# Minibinder design against a Bradyrhizobium DUF2513 protein

Target, a DUF2513 domain-containing protein from an unclassified Bradyrhizobium (possibly one domain of it): MTRNMDTIRTLLLRLEALPIPTGAPFVLIDGNSEGVKVLADEDPRDLTYHLGLLKDKGLITSPGTNNMDSRIRFSGLSWDGYDFLDSVRDDKIWLKTKGAVERAGGFTLDLIIDLAKGFLKKQIENQTGIKL

Starting binder, 64 residues: MSERERILRRAEELAERYKAENGIDSIDITLGYDEDGELAAELPFVTPDGIPLVVQYSSAFESQ

Modelled complex:
Amino acid sequence: MTRNMDTIRTLLLRLEALPIPTGAPFVLIDGNSEGVKVLADEDPRDLTYHLGLLKDKGLITSPGTNNMDSRIRFSGLSWDGYDFLDSVRDDKIWLKTKGAVERAGGFTLDLIIDLAKGFLKKQIENQTGIKL
Amino acid sequence: MSERERILRRAEELAERYKAENGIDSIDITLGYDEDGELAAELPFVTPDGIPLVVQYSSAFESQ
Repeated sequence: MTRNMDTIRTLLLRLEALPIPTGAPFVLIDGNSEGVKVLADEDPRDLTYHLGLLKDKGLITSPGTNNMDSRIRFSGLSWDGYDFLDSVRDDKIWLKTKGAVERAGGFTLDLIIDLAKGFLKKQIENQTGIKL
Repeated sequence: MSERERILRRAEELAERYKAENGIDSIDITLGYDEDGELAAELPFVTPDGIPLVVQYSSAFESQ
């Protein structure tokens, strides 16, 4: 299993969209959960691996120890998760960010966020004429 | 009232709410111990959009 930045972004978008029941403390999810695995050709083991990365990096709110059956507790994106996702939500920004990451040879979330925020700032400057 | 009885009672209340809110006939409540050694209930159900979920209610993470 290797880290895939497209998978990280896709999972955060899907997790943001999960219909968490009102008053529920959290749901149990893994790579087989509907809403996590959407396309038939996605590997549930790869999705489970990336969910673990989201938890370990603190991008989702997932209290406690991982379950023995590989499910994690999930109650929402964390502040850091929203910061990351909002930086890369726009498809044009994401494409530019990926291109820059590939040229830089880096695959850290901090690098992705910094690059995406830079492209977003430039986009706003071009649209408004305001230098930020 | 024992911790087990309290957790089960709360899980049954949640199950009745979720059944009513989502048009579900039944929810099978399972009791066990989670990875942290705390008593927990699992409530599997399907949302109106057809998404199956498993809600966990745990004494360690109980909220009012």

The site centred on a proline-rich target loop, L18 to F26, which ran into the strand residues V27 and L28. Beside it lay the target's E34, a second loop beginning at P63, and the arginines R71 and R73. The binder paired its third strand with the target's backbone, covered the proline-rich loop with largely nonpolar side chains, and met the arginines with acids.

All structures and binding effects here came from computation, with none measured. Each mutant was built on, and compared with, the best design up to then, called the working design. Replacements always refer to the binder.

## The target's loops and arginines

F61Y added a hydroxyl to a loop phenylalanine that lay against the target's F26, P63 and R73. The replacement was predicted to be harmless but no real gain, and was not kept. Y61 preserved the packing and hydrogen-bonded to the backbone of target G64, a bond that perhaps only repaid the cost of taking the hydroxyl out of water.

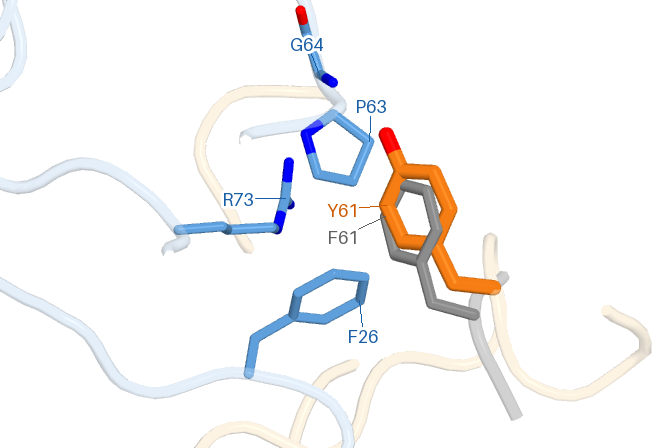
F61Y beside target F26, P63, G64 and R73, with the old side chain gray, the new one orange and the target's residues blue. These views use one predicted model apiece and draw its polar contacts as dashes; the description keeps to bonds found in a majority of the models.

E42I replaced a strand 2 glutamate that rested on target L28 and formed a salt bridge with R71. Predicted binding was far weaker, and no reliable bound arrangement emerged. Isoleucine could suit the leucine, but losing the negative charge near the arginine probably mattered more.

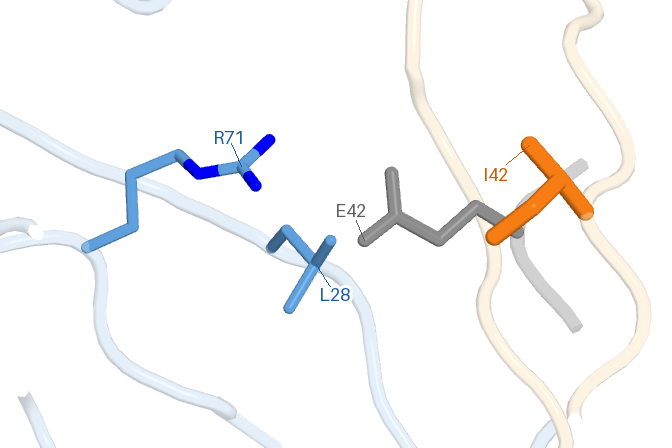
E42I with target L28 and R71.

Y18F removed the hydroxyl from a helix 1 tyrosine that sat on target P21. This mutant was expected to be a stronger binder and became the working design. F18 reached target A24 as well as P21, although the binder's L53 came away from P21. A wholly nonpolar ring likely matched the proline and alanine better.

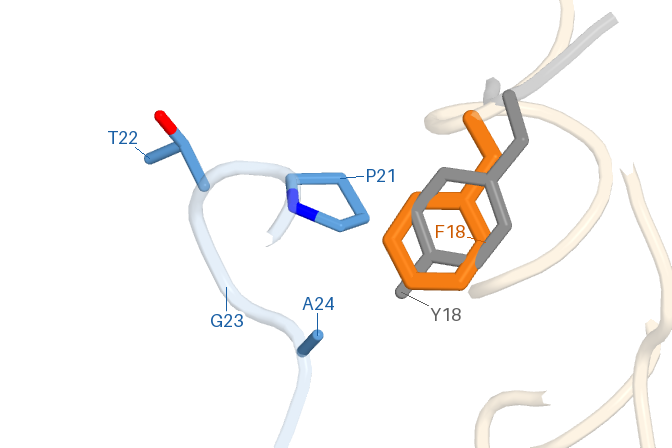
Y18F against target P21, T22, G23 and A24.

A60E put an acid at a loop position with no lasting hold on the target. It was predicted to impair binding severely, leaving the complex poorly defined. The contacts offered no explanation, since the alanine had none to lose.

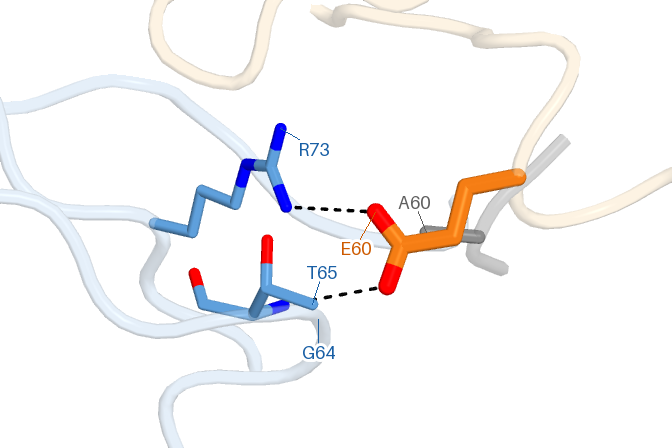
A60E near target G64, T65 and R73.

## The binder's second and third strands

E42T/I51V/L53G shortened the glutamate facing target L28 and R71, along with two strand 3 residues: I51, which touched target P19 and E34, and L53, which touched target L18 and V27. The combination was expected to hurt badly. No dependable complex was modelled, and the lost charge, the reduced nonpolar surface or a flexible glycine within the strand could each have contributed.

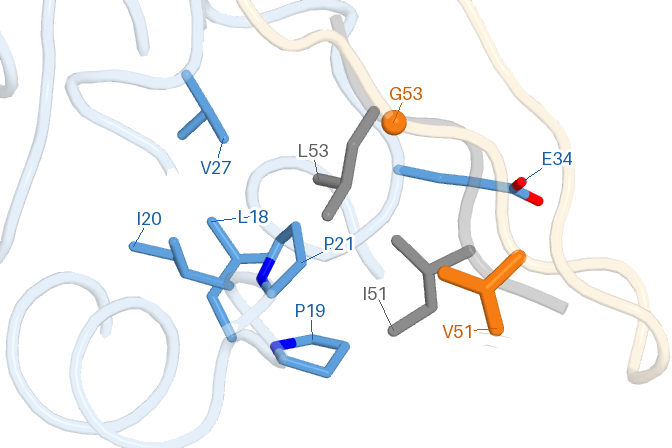
L53G and I51V, overlaid on the earlier design's pose, with target L18, P19, I20, P21, V27 and E34.

E42D kept the acid that met target R71 and L28 but trimmed it by one carbon. Predicted binding was weaker. D42 still formed the salt bridge but no longer reached L28. The binder's L53 also left target V27, and its Q56 lost the backbone hydrogen bond to target F26. In this setting the shorter side chain seemed to seat the sheet less well.

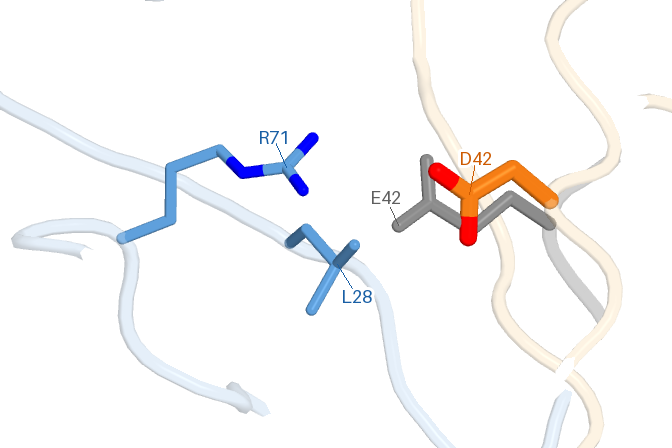
E42D with target L28 and R71.

I51W placed the largest side chain where isoleucine had fitted against target P19 and E34. The mutant was expected to be a much weaker binder, and its position on the target was uncertain. The indole may simply have been too bulky for this spot.

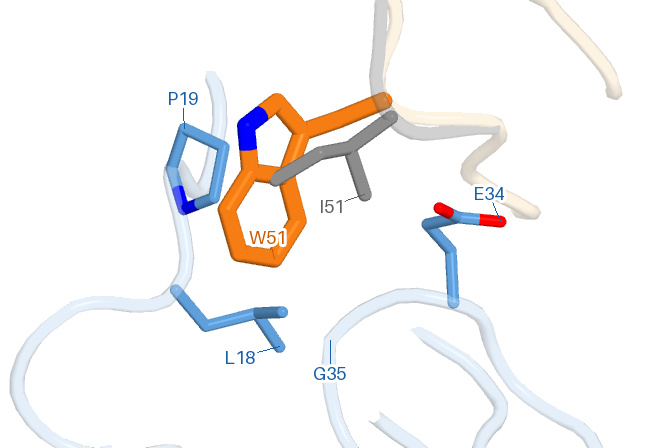
I51W among target L18, P19, E34 and G35.

F18L/E21F/E42Q/L53I changed both helix and sheet. The binder's F18 had covered target P21 and A24, and its E21 had grazed target T22; E42 had met target L28 and R71, and L53 target L18 and V27. The set was predicted to be very harmful and gave no trustworthy structure. Neutralising position 42 was a plausible cause, though it could not be separated from the rest.

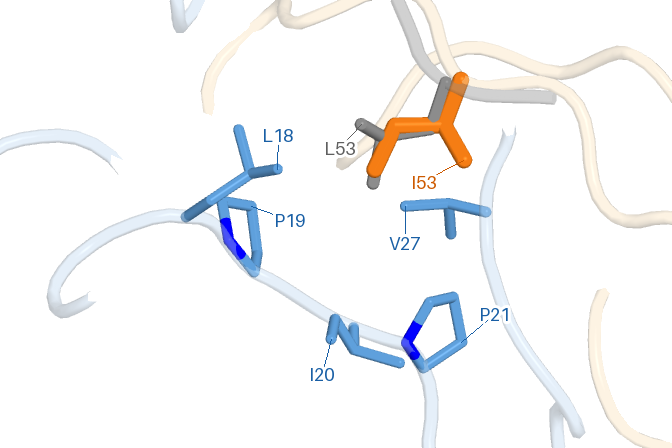
L53I with target L18, P19, I20, P21 and V27.

E42R/Q56L/F61Y reversed the charge facing target R71 and altered the ring resting on target F26. It also replaced Q56, which paired with the backbone of target F26, touched L28 and hydrogen-bonded to R73. Predicted binding fell steeply, with no well-defined complex. F61Y had been neutral earlier, so suspicion fell on repulsion between arginines and on leucine's inability to hydrogen-bond to R73.

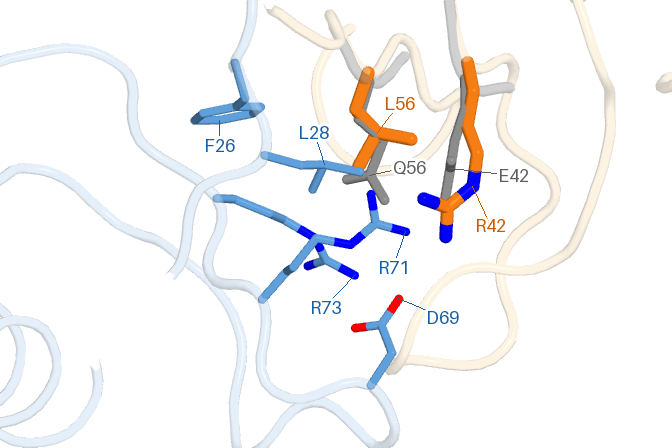
Q56L and E42R with target F26, L28, D69, R71 and R73.

## Helix 1 and the strand pairing

L14T/F18L/E35I/Q56A altered two marginal contacts, binder L14 near target G23 and P25 and binder E35 near target N67 and S70. It also shrank F18, over target P21 and A24, and Q56, which met target F26, L28 and R73. These replacements were predicted to impair binding. T14 made no consistent contact, the new leucine held P21 but not A24, and I35 leaned on target N66. A56 kept the backbone pairing and packed against F26 and L28, but could not bond to R73. The losses at A24 and R73 may have outweighed the new packing.

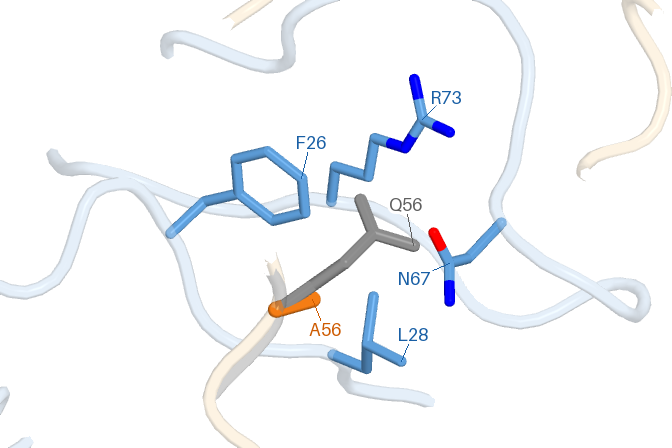
Q56A with target F26, L28, N67 and R73.

F18W/E35K/T47I enlarged the ring on target P21 and A24, reversed a charge that skimmed target N67 and S70, and replaced a strand 2 threonine lying on target P19. A far weaker binder was expected from this mutant. With no credible bound structure, the cause could not be assigned to any one replacement.

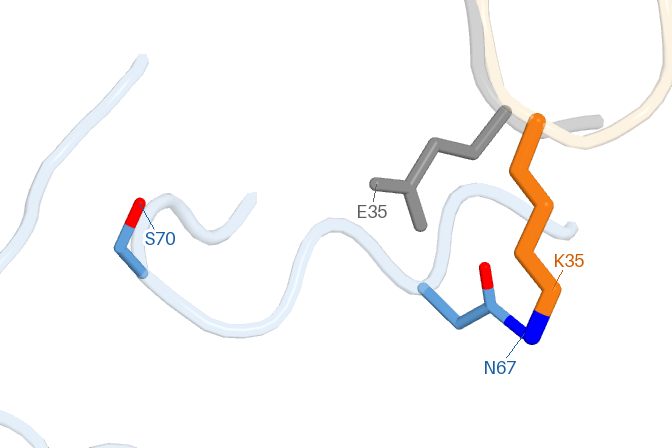
E35K near target N67 and S70.

F18W was then tested alone, at the position covering target P21 and A24. It was expected to hurt, though less than the triple mutant, implying that E35K or T47I had added to that damage. W18 kept the packing and gained a hydrogen bond to the backbone of target T22. The contacts did not account for the decline, although the larger ring may have fitted awkwardly.

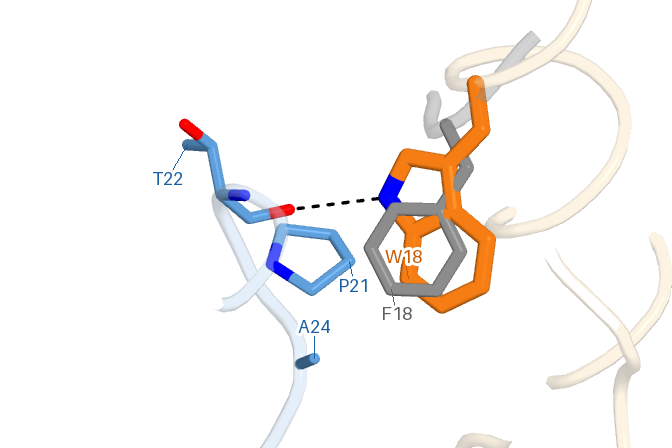
F18W against target P21, T22 and A24.

V55T swapped a methyl for a hydroxyl on a strand 3 valine that also contacted target P21 and A24. Predicted binding was weaker. T55 gave up that packing and hydrogen-bonded to the backbone of target F26. The helix gained contacts, binder F18 with target G23 and binder N22 with target P21 and T22. However, binder D36 lost its salt bridge to target R73, E42 left target L28, and Q56 lost its backbone bond to F26. A polar group in this nonpolar patch probably shifted the interface.

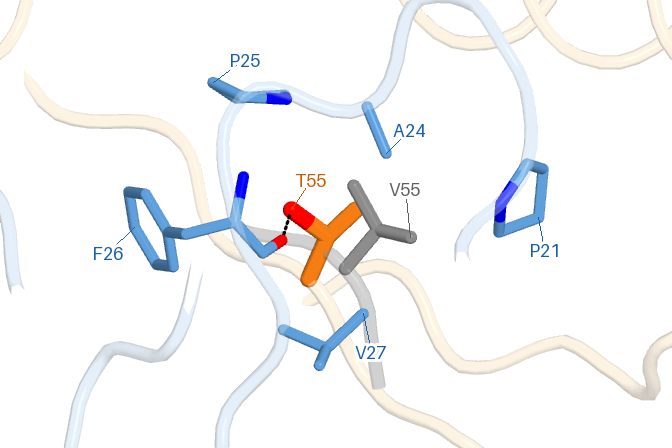
V55T with target P21, A24, P25, F26 and V27.

## The edges of the interface

D28T/L43M/S59A/A60E changed four binder positions, none in regular contact with the target. The set was predicted to improve binding and became the working design. The new side chains made no lasting contacts either, and the only gain was binder D36 settling against target G64. An indirect effect on the binder's shape was possible, but the contacts explained little. Notably, A60E had been predicted to be very harmful alone, so its effect apparently depended on the accompanying replacements.

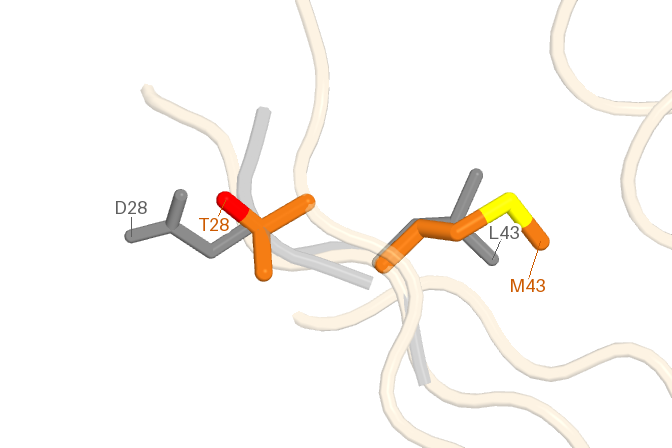
D28T and L43M, with no target residue close enough to be drawn.

D36E/E42L/F45L/F61Y involved D36, which lay on target G64, hydrogen-bonded to the side chain and backbone of T65, and formed a salt bridge with R73. Binder E42 had met target L28 and R71, F45 target P21, and F61 target F26, P63, G64 and R73. Predicted binding was much weaker. E36 stayed on T65 but lost its backbone bond, G64 and R73, while L42 and L45 only brushed L28 and P21. Y61 kept its contacts, and binder Q56 added packing on F26. Losing the salt bridges and the ring on P21 likely drove the decline.

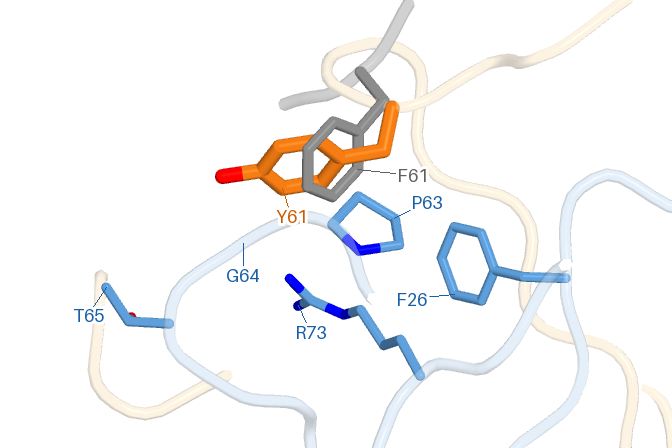
F61Y with target F26, P63, G64, T65 and R73.

L14M/N22L/E42D changed binder L14, now resting on target P25, binder N22, at the fringe of target P21, and the glutamate on target L28 and R71. Together they were expected to help, and the mutant became the working design. M14 stayed on P25, L22 packed against P21, and the binder's E21 moved onto target P21 and hydrogen-bonded to T22. D42 only grazed L28 and R71, binder D36 lost target G64 and its backbone bond to T65, and L53 left target L18. Because E42D alone had been predicted to hurt, the gain probably came from the helix replacements, though neither was tested singly.

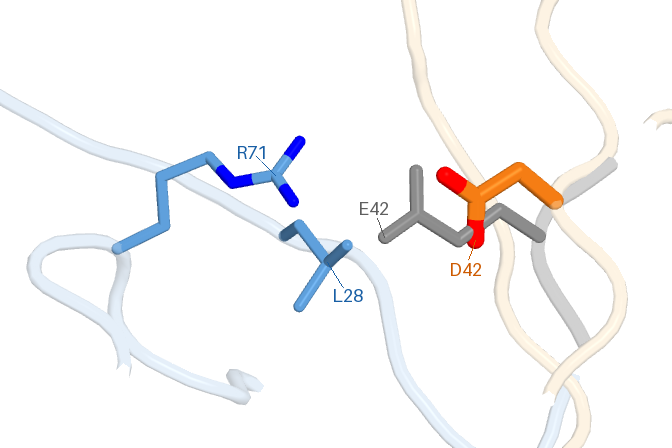
E42D with target L28 and R71.

## Around the target's prolines

F18R put a charged side chain in place of the ring spanning target P21, G23 and A24. It was predicted to be highly harmful, and no convincing complex was found. That surface offered arginine no countercharge, so burying it there was probably costly.

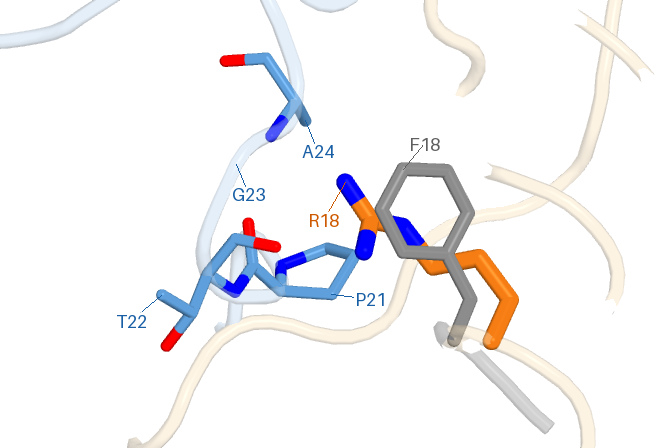
F18R, overlaid on the earlier design's pose, with target P21, T22, G23 and A24.

D34V/E35K/P52N/V55F replaced binder D34, salt-bridged to target R73, and binder E35, close to the like-charged target D69. It also changed P52, against target E34, and V55, against target P21 and A24. The mutant was expected to be a far weaker binder, and its placement was unresolved. Any benefit of a lysine near D69 may have been swamped by the lost salt bridge or by crowding at position 55.

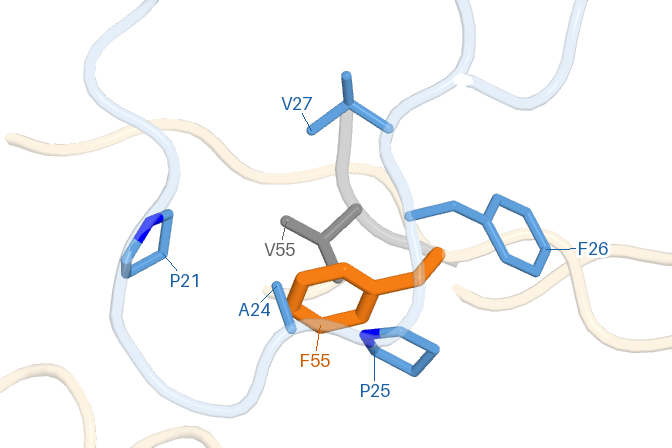
V55F, overlaid on the earlier design's pose, with target P21, A24, P25, F26 and V27.

M14L/L31M/P52S restored leucine where methionine lay on target P25, altered a strand 1 residue with no stable contact, and removed the proline against target E34. The set was predicted to impair binding. L14 made only glancing contact with target G23 and P25, S52 hardly reached E34, and M31 stayed clear of the target. Looser packing at either end was the likely cause.

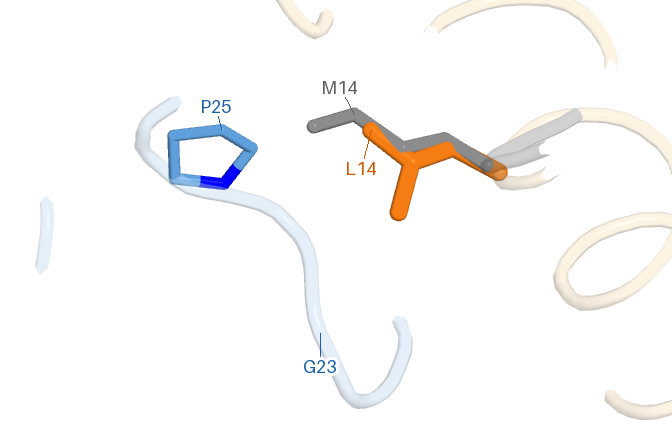
M14L beside target G23 and P25.

## What the target wants from a binder

The best design overall was L14M/Y18F/N22L/D28T/E42D/L43M/S59A/A60E, with far stronger predicted binding than the start: MSERERILRRAEEMAERFKAELGIDSITITLGYDEDGELAADMPFVTPDGIPLVVQYSAEFESQ

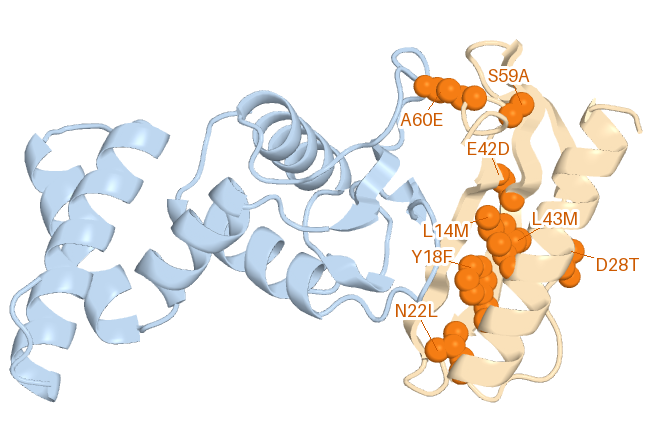
The whole final complex, with the target pale blue, the binder pale orange and side chains that differ from the start as orange spheres.

The predictions favored nonpolar cover for the target's proline-rich loop. In the confidently modelled final complex, binder F18, L22, F45 and V55 surrounded target P21, while T47, I51 and L53 met P19 and M14 lay on P25. Phenylalanine did better at position 18 than tyrosine, tryptophan or arginine. Binder V54 and Q56 paired with the backbone of target L28 and F26, P52 rested on target E34, and either phenylalanine or tyrosine served at position 61.

Near the target's arginines, the predictions favored acids. Binder D34 and E60 ended in salt bridges with R73, with E60 holding the contacts to target G64 and T65 once made by D36, although it had been accepted only alongside other replacements. Every mutant lacking an acid at position 42 was predicted to bind far more weakly, even though the final D42 was only loosely engaged.

The predictions argued against charge or excess bulk at position 18, tryptophan at 51 and a polar side chain at 55. They also gave no reward for an added hydrogen bond at 18, 55 or 61, favoring close nonpolar packing and intact strand pairing instead.